# A minibinder against the DUF3572 domain-containing protein from Minwuia sp.

Target sequence: MRDERPTIMALNAVQHIAADEHLLSAFVQQAGVTPAEVRDRIMEPEFQAGVMDFIMGDEQLALDFCAAFGHPPESLKAVRRALPGAGTEYY

Starting binder sequence: MREAIFRFLRYLFRNAGRVFRAMRRIKRHHHHGSEDRLEILLEILIKFLSLAEATFEEYEDIFPPEERRRIRRRLRRVRRQIREVA

Modelled complex:
């Protein structure tokens, strides 16, 4: 059975961002994408990794996300490791 | 096995419900600039349904008839929610 946990957490992260106009604006600016690309690429592992990097790059945002969805903050790193490019985010 | 699959399905249904309520809230409060967010949320809702349908289809035989009926009812509810907000 394939582990769907990274996918589900990434989808929840997109949900969290999309529910807030300011977060969505910040994400699309940082990632260099359009809202249509967000909609169309939500299942792509590389895109999901970028979403998780956005969440994890801001301590308060990461804590808010984890609190809203009932996840331990340490679970963010576990999910990120399961997604592409885990060792390259510090370029 | 059955317990883990049931927990996963329940988790998907819970998250689908969360997306649906967020979409209703956005539709109620503002229209300008809301369309992009609603389109993204709709895609997420559709994906949660797809995952739940695929999981149930793969594993439906491990559930007693009563549980299968309950899960099917939940799937129908999510499909109705998608039609309502689409």

All structures and binding outcomes described here were predicted by computation, and none was measured.

## The first turns of helix 2

The first step was L41V, which our model estimated did not change binding. Leu41, on the binder's second helix, had rested against the target's Gln15 and Ala18, whereas the shorter valine only grazed Ala18. Hydrogen bonds from the binder's Tyr11 to the target's Asn12, and from the binder's Arg18 to the target backbone, also disappeared. The full reach of leucine seemed dispensable, but with nothing gained, the starting design remained the reference, the design on which the next substitution was made and against which it was judged.

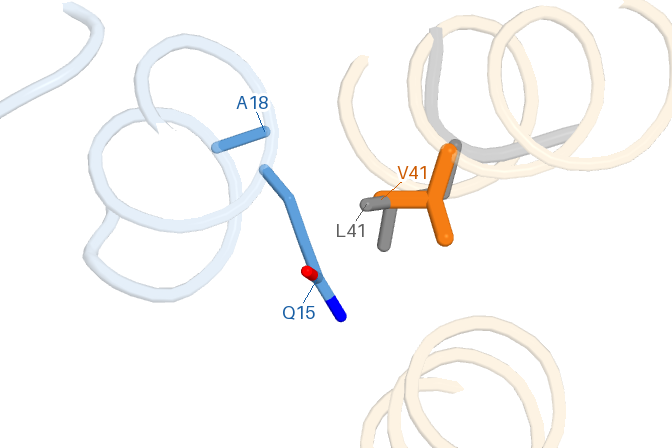
L41V beside the target's Gln15 and Ala18, with the old side chain in gray, the new one in orange and target residues in blue. These views use one predicted model apiece and draw its polar contacts as dashes; a bond that most other predictions lack is treated as absent in the text.

Following R37K, predicted binding was reduced. The binder's Arg37 had lain against the target's Ala18, Glu21 and Leu24 and hydrogen-bonded to the backbone of its Ala19. Lysine kept Ala18 and formed a salt bridge with Glu21, but lost Leu24 and the backbone bond. Positive charge alone was apparently not enough, perhaps because arginine's broad guanidinium group can pack and donate hydrogen bonds at once.

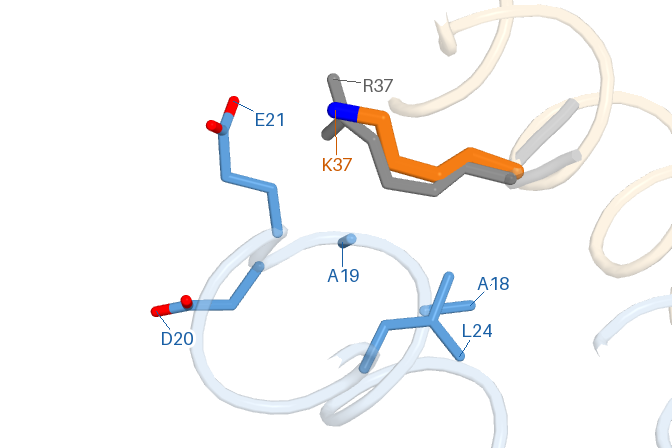
R37K with the target's Ala18, Ala19, Glu21 and Leu24.

The bottom line on I44F was much poorer predicted binding. The binder's Ile44 had sat against Val14 and Gln15 on a target helix. With phenylalanine, the binder could not be placed reliably on the target, so there were no new contacts to inspect. A plausible reading is that the space suited a branched aliphatic side chain and could not take a rigid ring.

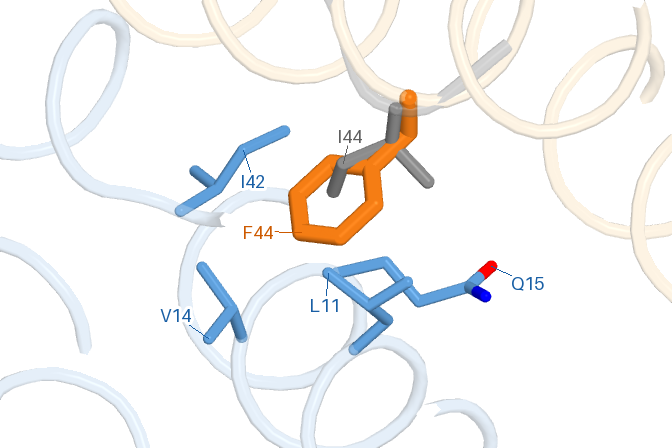
I44F with the target's Leu11, Val14, Gln15 and Ile42.

## Helix 1 and the connecting loop

The F8H variant was predicted to bind the target better, and it became the reference. Phe8, on the binder's first helix, had simply leaned on the target's Glu4. Histidine preserved that contact, added a hydrogen bond to Glu4 and reached the target's Met1. A ring with polar nitrogens is a more natural neighbor for an acidic residue, which may explain the gain. Elsewhere, the binder's Ile44 picked up the target's Ile42, while its Tyr11, Arg18 and Arg37 gave up some interactions.

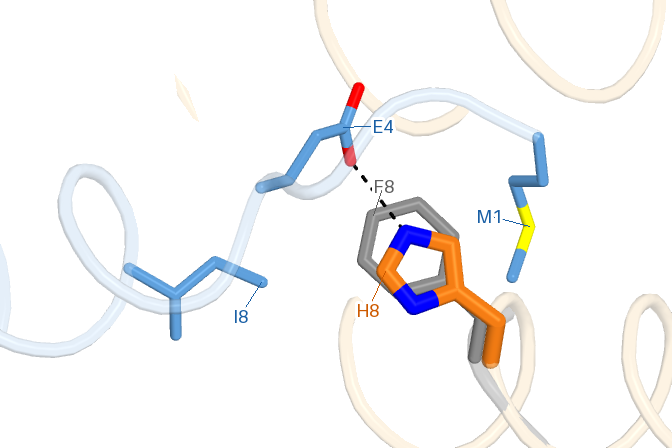
F8H with the target's Met1, Glu4 and Ile8.

There was reason to expect that H32P made binding neither stronger nor weaker. This position lay in the loop between the binder's helices, and neither histidine nor proline touched the target consistently. The loop seemed to accept proline's restricted backbone without profiting from it, and the substitution was not kept.

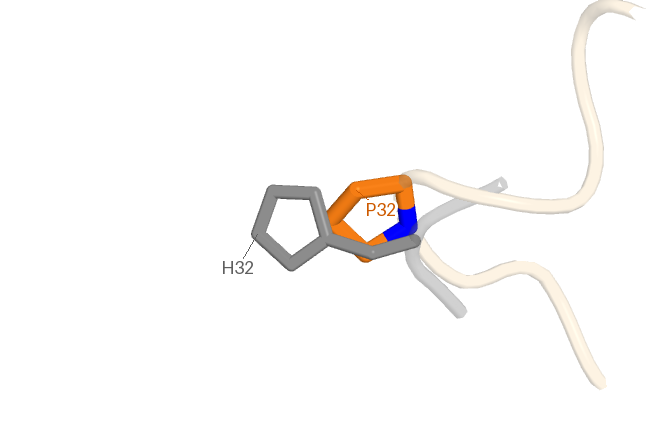
H32P in the binder, with no target residue near enough to be drawn.

## Along the face of helix 2

Modelled binding after E43Y was weaker. The binder's Glu43 had lain against the target's Arg39, and tyrosine touched both that residue and the target's Ile42. The binder's Tyr11 and Arg18 gained hydrogen bonds, but its Asn15 lost the bond to the target's Asn12, and its Lys47 and Phe48 came away from the target's Ile42 and Ile8, respectively. The bulky ring may have won local contact at the expense of the wider fit.

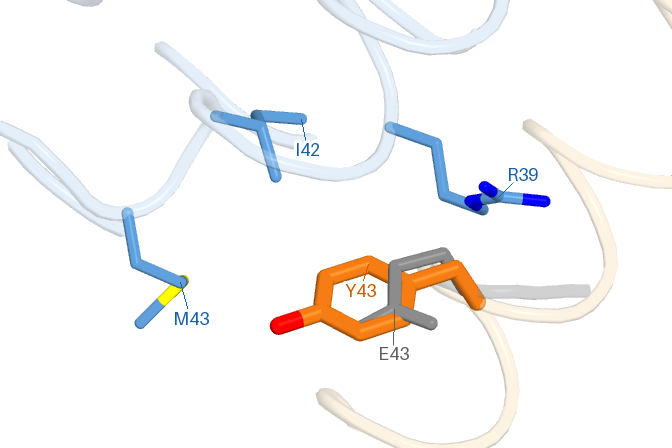
E43Y with the target's Arg39, Ile42 and Met43.

Our model estimated that E39A left binding unchanged. The binder's Glu39 had formed a salt bridge with the target's Arg39, and alanine replaced it with plain packing against the same residue. Ion pairs open to water often contribute little, since both partners are well solvated when apart, and that may have been true here. The reference kept its glutamate.

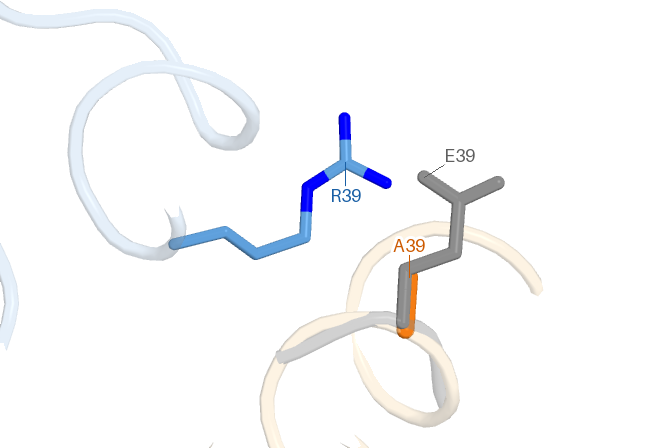
E39A beside the target's Arg39.

Following K47R, computed binding was essentially unaltered. The binder's Lys47 had stretched along Ile42 and Met43 in a target loop, while arginine kept Met43 and exchanged Ile42 for the target's Leu11. Both side chains offer a long aliphatic stem to hydrophobic neighbors, so this looked like an even trade, and lysine stayed.

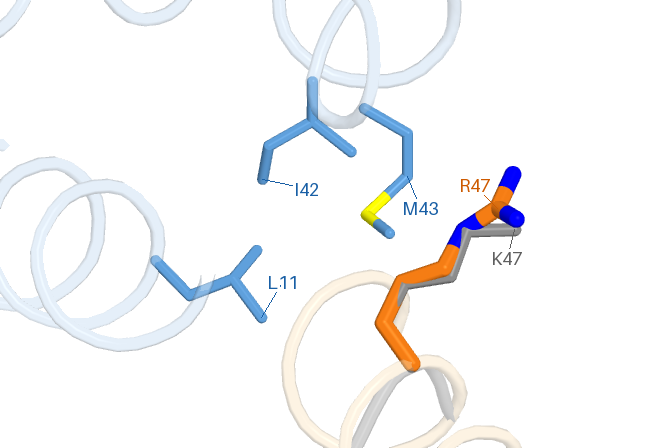
K47R with the target's Leu11, Ile42 and Met43.

For F48S, the prediction came down to poorer binding. The binder's Phe48 had covered the target's Ile8 and Leu11, whereas serine scarcely reached Leu11. New hydrogen bonds appeared elsewhere, from the binder's Tyr11 and His31 to the target's Asn12 and Glu21, but did not make up the difference. The likely cost was leaving a hydrophobic patch facing a small polar residue.

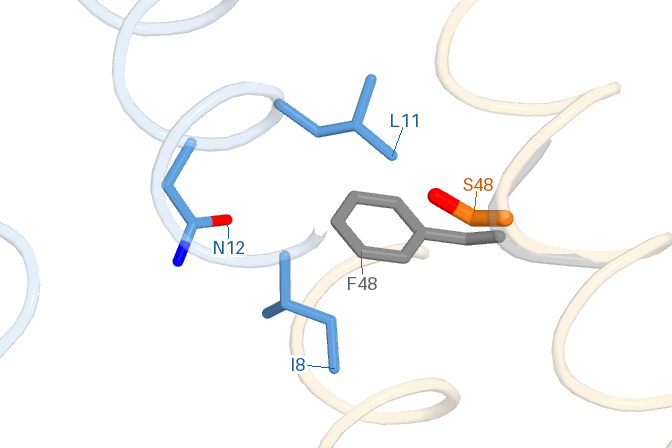
F48S with the target's Ile8, Leu11 and Asn12.

The L51Q variant was expected to bind worse. The binder's Leu51 had only brushed the target's Glu4, Thr7, Ile8 and Leu11, and glutamine did the same while also skimming its Met43. The binder's Lys47 lost the target's Ile42, but these small changes did not clearly explain the result. Possibly an amide was costly to strip of water in such nonpolar company.

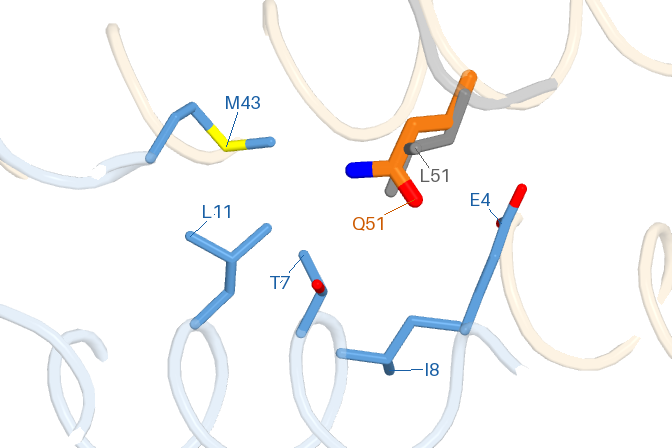
L51Q with the target's Glu4, Thr7, Ile8, Leu11 and Met43.

## Opposite the target's N-terminus

There was reason to expect that H8A weakened binding. The binder's His8 had touched the target's Met1 and hydrogen-bonded to its Glu4, and alanine made no lasting contact at all. This supported the idea that histidine contributed something of its own, beyond the removal of the original phenylalanine. His8 stayed in the reference.

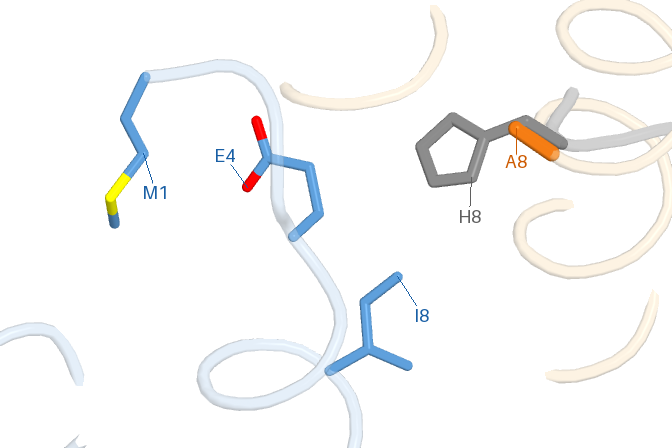
H8A with the target's Met1, Glu4 and Ile8.

## Helix 2 near the target's Arg39 and Ile42

Predicted binding after E39F was about the same. Phenylalanine gave up the salt bridge made by the binder's Glu39 and lay against the target's Arg39 instead, with no changes elsewhere. A large ring had now fared much like a methyl group, which suggested a roomy position with little chemical preference. The substitution was not carried forward.

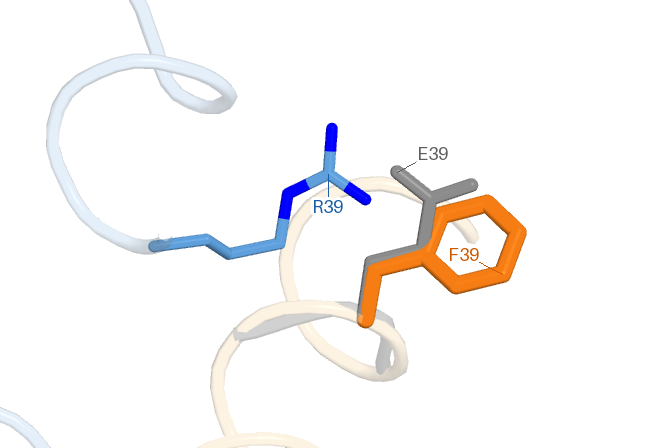
E39F beside the target's Arg39.

Our model estimated that I44E diminished binding severely. In the reference, the binder's Ile44 nestled among the target's Val14, Gln15 and Ile42, and with glutamate no trustworthy arrangement of the complex emerged. Burying a carboxylate in largely hydrophobic surroundings would be expensive. Taken with the phenylalanine result, this implied that the site was selective for both shape and nonpolar character.

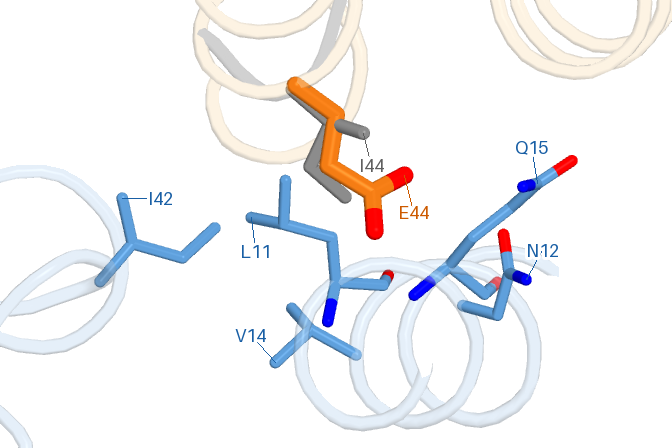
I44E laid onto the earlier design's pose, with the target's Leu11, Val14, Gln15 and Ile42.

Following E43D, modelled binding was reduced. Where the binder's Glu43 had merely rested on the target's Arg39, aspartate formed a salt bridge with it. The binder's Arg37 and Glu39 also gained packing, although its Lys47 lost the target's Ile42. The contacts offered no clear explanation, but as with R37K, a new salt bridge did not guarantee a better design.

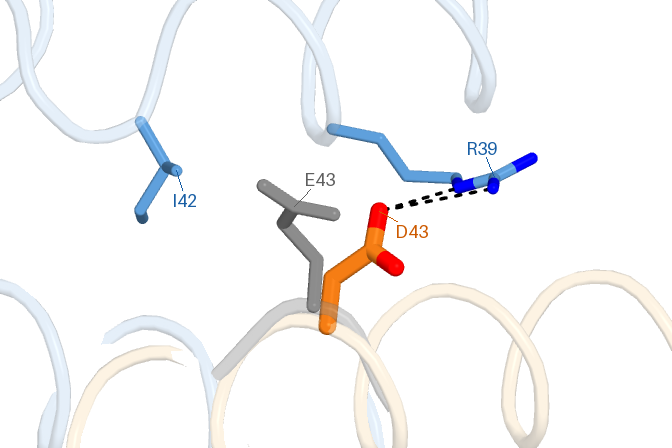
E43D with the target's Arg39 and Ile42.

The verdict on I40K was far poorer predicted binding. The binder's Ile40 had occupied a hydrophobic hollow formed by the target's Ala18, Leu24, Pro35 and Val38. The lysine variant yielded no dependable bound structure. Presumably its charged tip found nothing among those side chains to replace water, and its flexible chain filled the hollow less well than isoleucine.

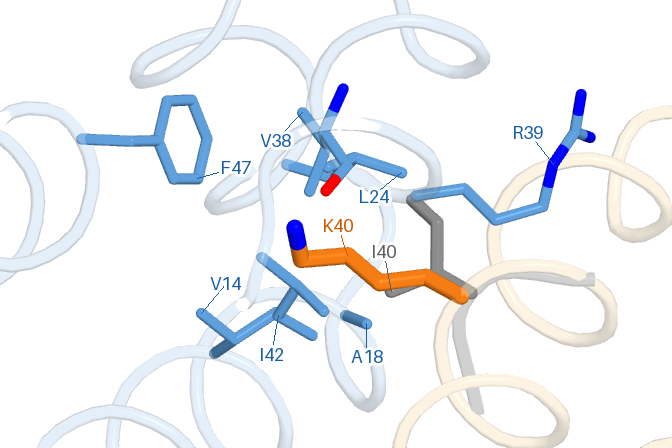
I40K laid onto the earlier design's pose, with the target's Val14, Ala18, Leu24, Val38 and Ile42.

## Helix 1 beside the target's Gln15

The R18S variant was predicted to bind better, and it became the reference, now carrying F8H+R18S. The binder's Arg18 had lain across the target's Gln15 and Phe69. Serine let go of Phe69 and hydrogen-bonded to Gln15, while farther along the same helix the binder's Ile5 met the target's Met1. A short hydroxyl side chain can bond to an amide with less loss of freedom than a long arginine, and it may also have let the helix settle more comfortably.

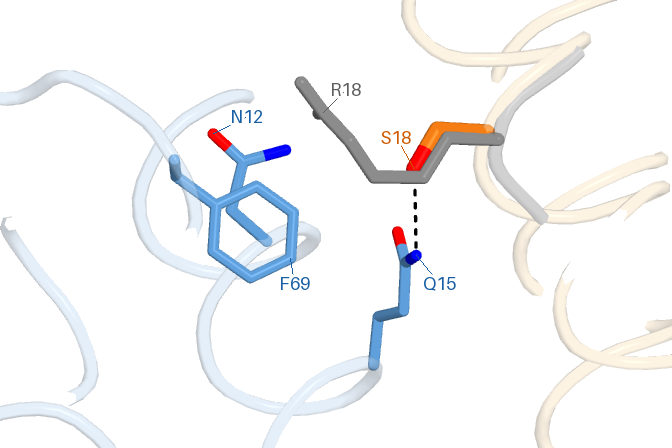
R18S with the target's Asn12, Gln15 and Phe69.

## The polar edge of helix 2

Computed binding after E43N was about the same as that of the new reference. In place of the packing between the binder's Glu43 and the target's Arg39, asparagine hydrogen-bonded to that residue's backbone and touched the target's Ile42. Meanwhile the binder's Ile40 lost the target's Pro35. Negative charge thus seemed unnecessary here, and short length alone was unlikely to explain the aspartate result, although that step had preceded R18S. Glutamate was retained.

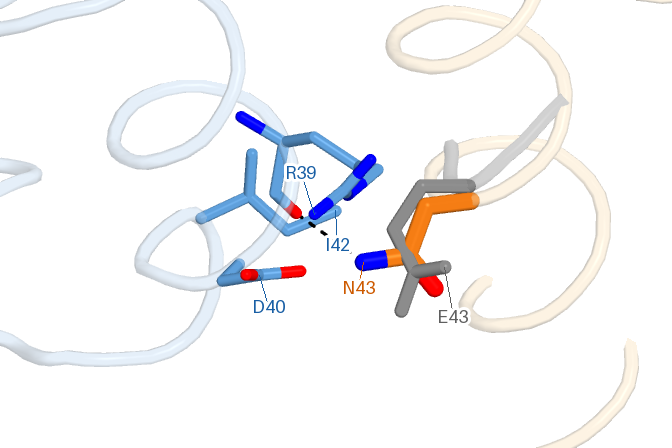
E43N with the target's Arg39, Asp40 and Ile42.

Our model estimated that E39Q made no real difference to binding. In this reference the binder's Glu39 both packed and paired its charge with the target's Arg39, and glutamine kept only the packing. As with alanine and phenylalanine, the salt bridge appeared expendable, and the reference stood.

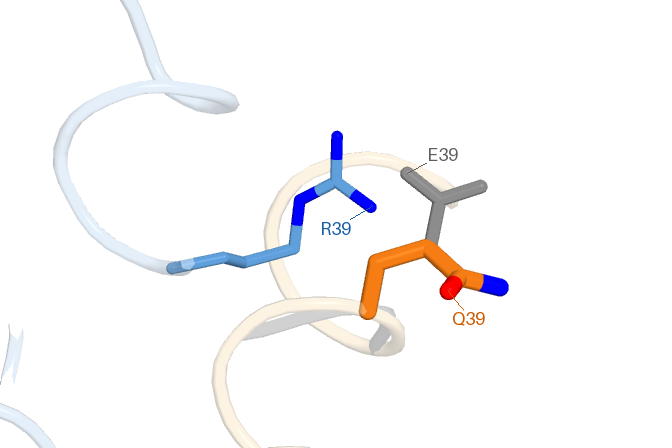
E39Q beside the target's Arg39.

## The interface as a whole

The best design was F8H+R18S. It was predicted to bind far better than the starting design, and its interface was modelled with confidence.

Final binder sequence: MREAIFRHLRYLFRNAGSVFRAMRRIKRHHHHGSEDRLEILLEILIKFLSLAEATFEEYEDIFPPEERRRIRRRLRRVRRQIREVA

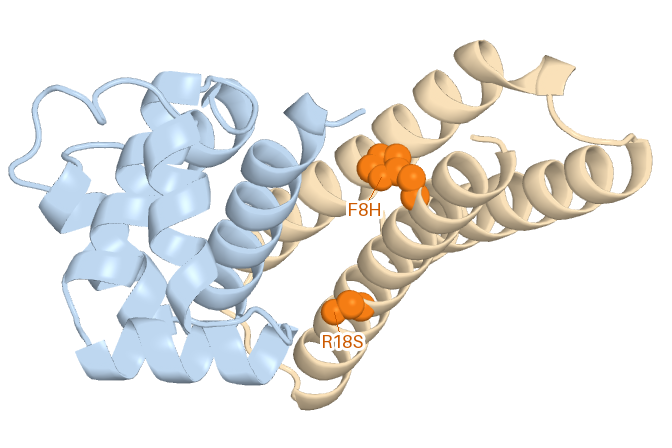
The whole final complex, with the target in pale blue, the binder in pale orange and the side chains changed by F8H+R18S as orange spheres.

The predictions favored a binder with an intact hydrophobic stripe on helix 2. Its Ile40 filled the hollow around the target's Ala18, Leu24 and Val38, its Ile44 met the target's Leu11, Val14, Gln15 and Ile42, and its Phe48 covered the target's Ile8 and Leu11. At the ends of that stripe, arginine was preferred to lysine at binder position 37, and leucine to glutamine at 51.

On helix 1, they favored side chains able to hydrogen-bond with the target's polar residues: histidine at binder position 8 for the target's Glu4, and serine at 18 for its Gln15. Binder position 39 accepted every replacement tried, and positions 32, 41 and 47 each tolerated the one tested. Position 43 was choosier, taking glutamate or asparagine but not tyrosine or aspartate.

Above all, the predictions argued against charge at binder positions 40 and 44 and an aromatic ring at 44. They also disfavored cutting positions 8 and 48 down to small side chains, and trading a well-fitted residue for a salt bridge.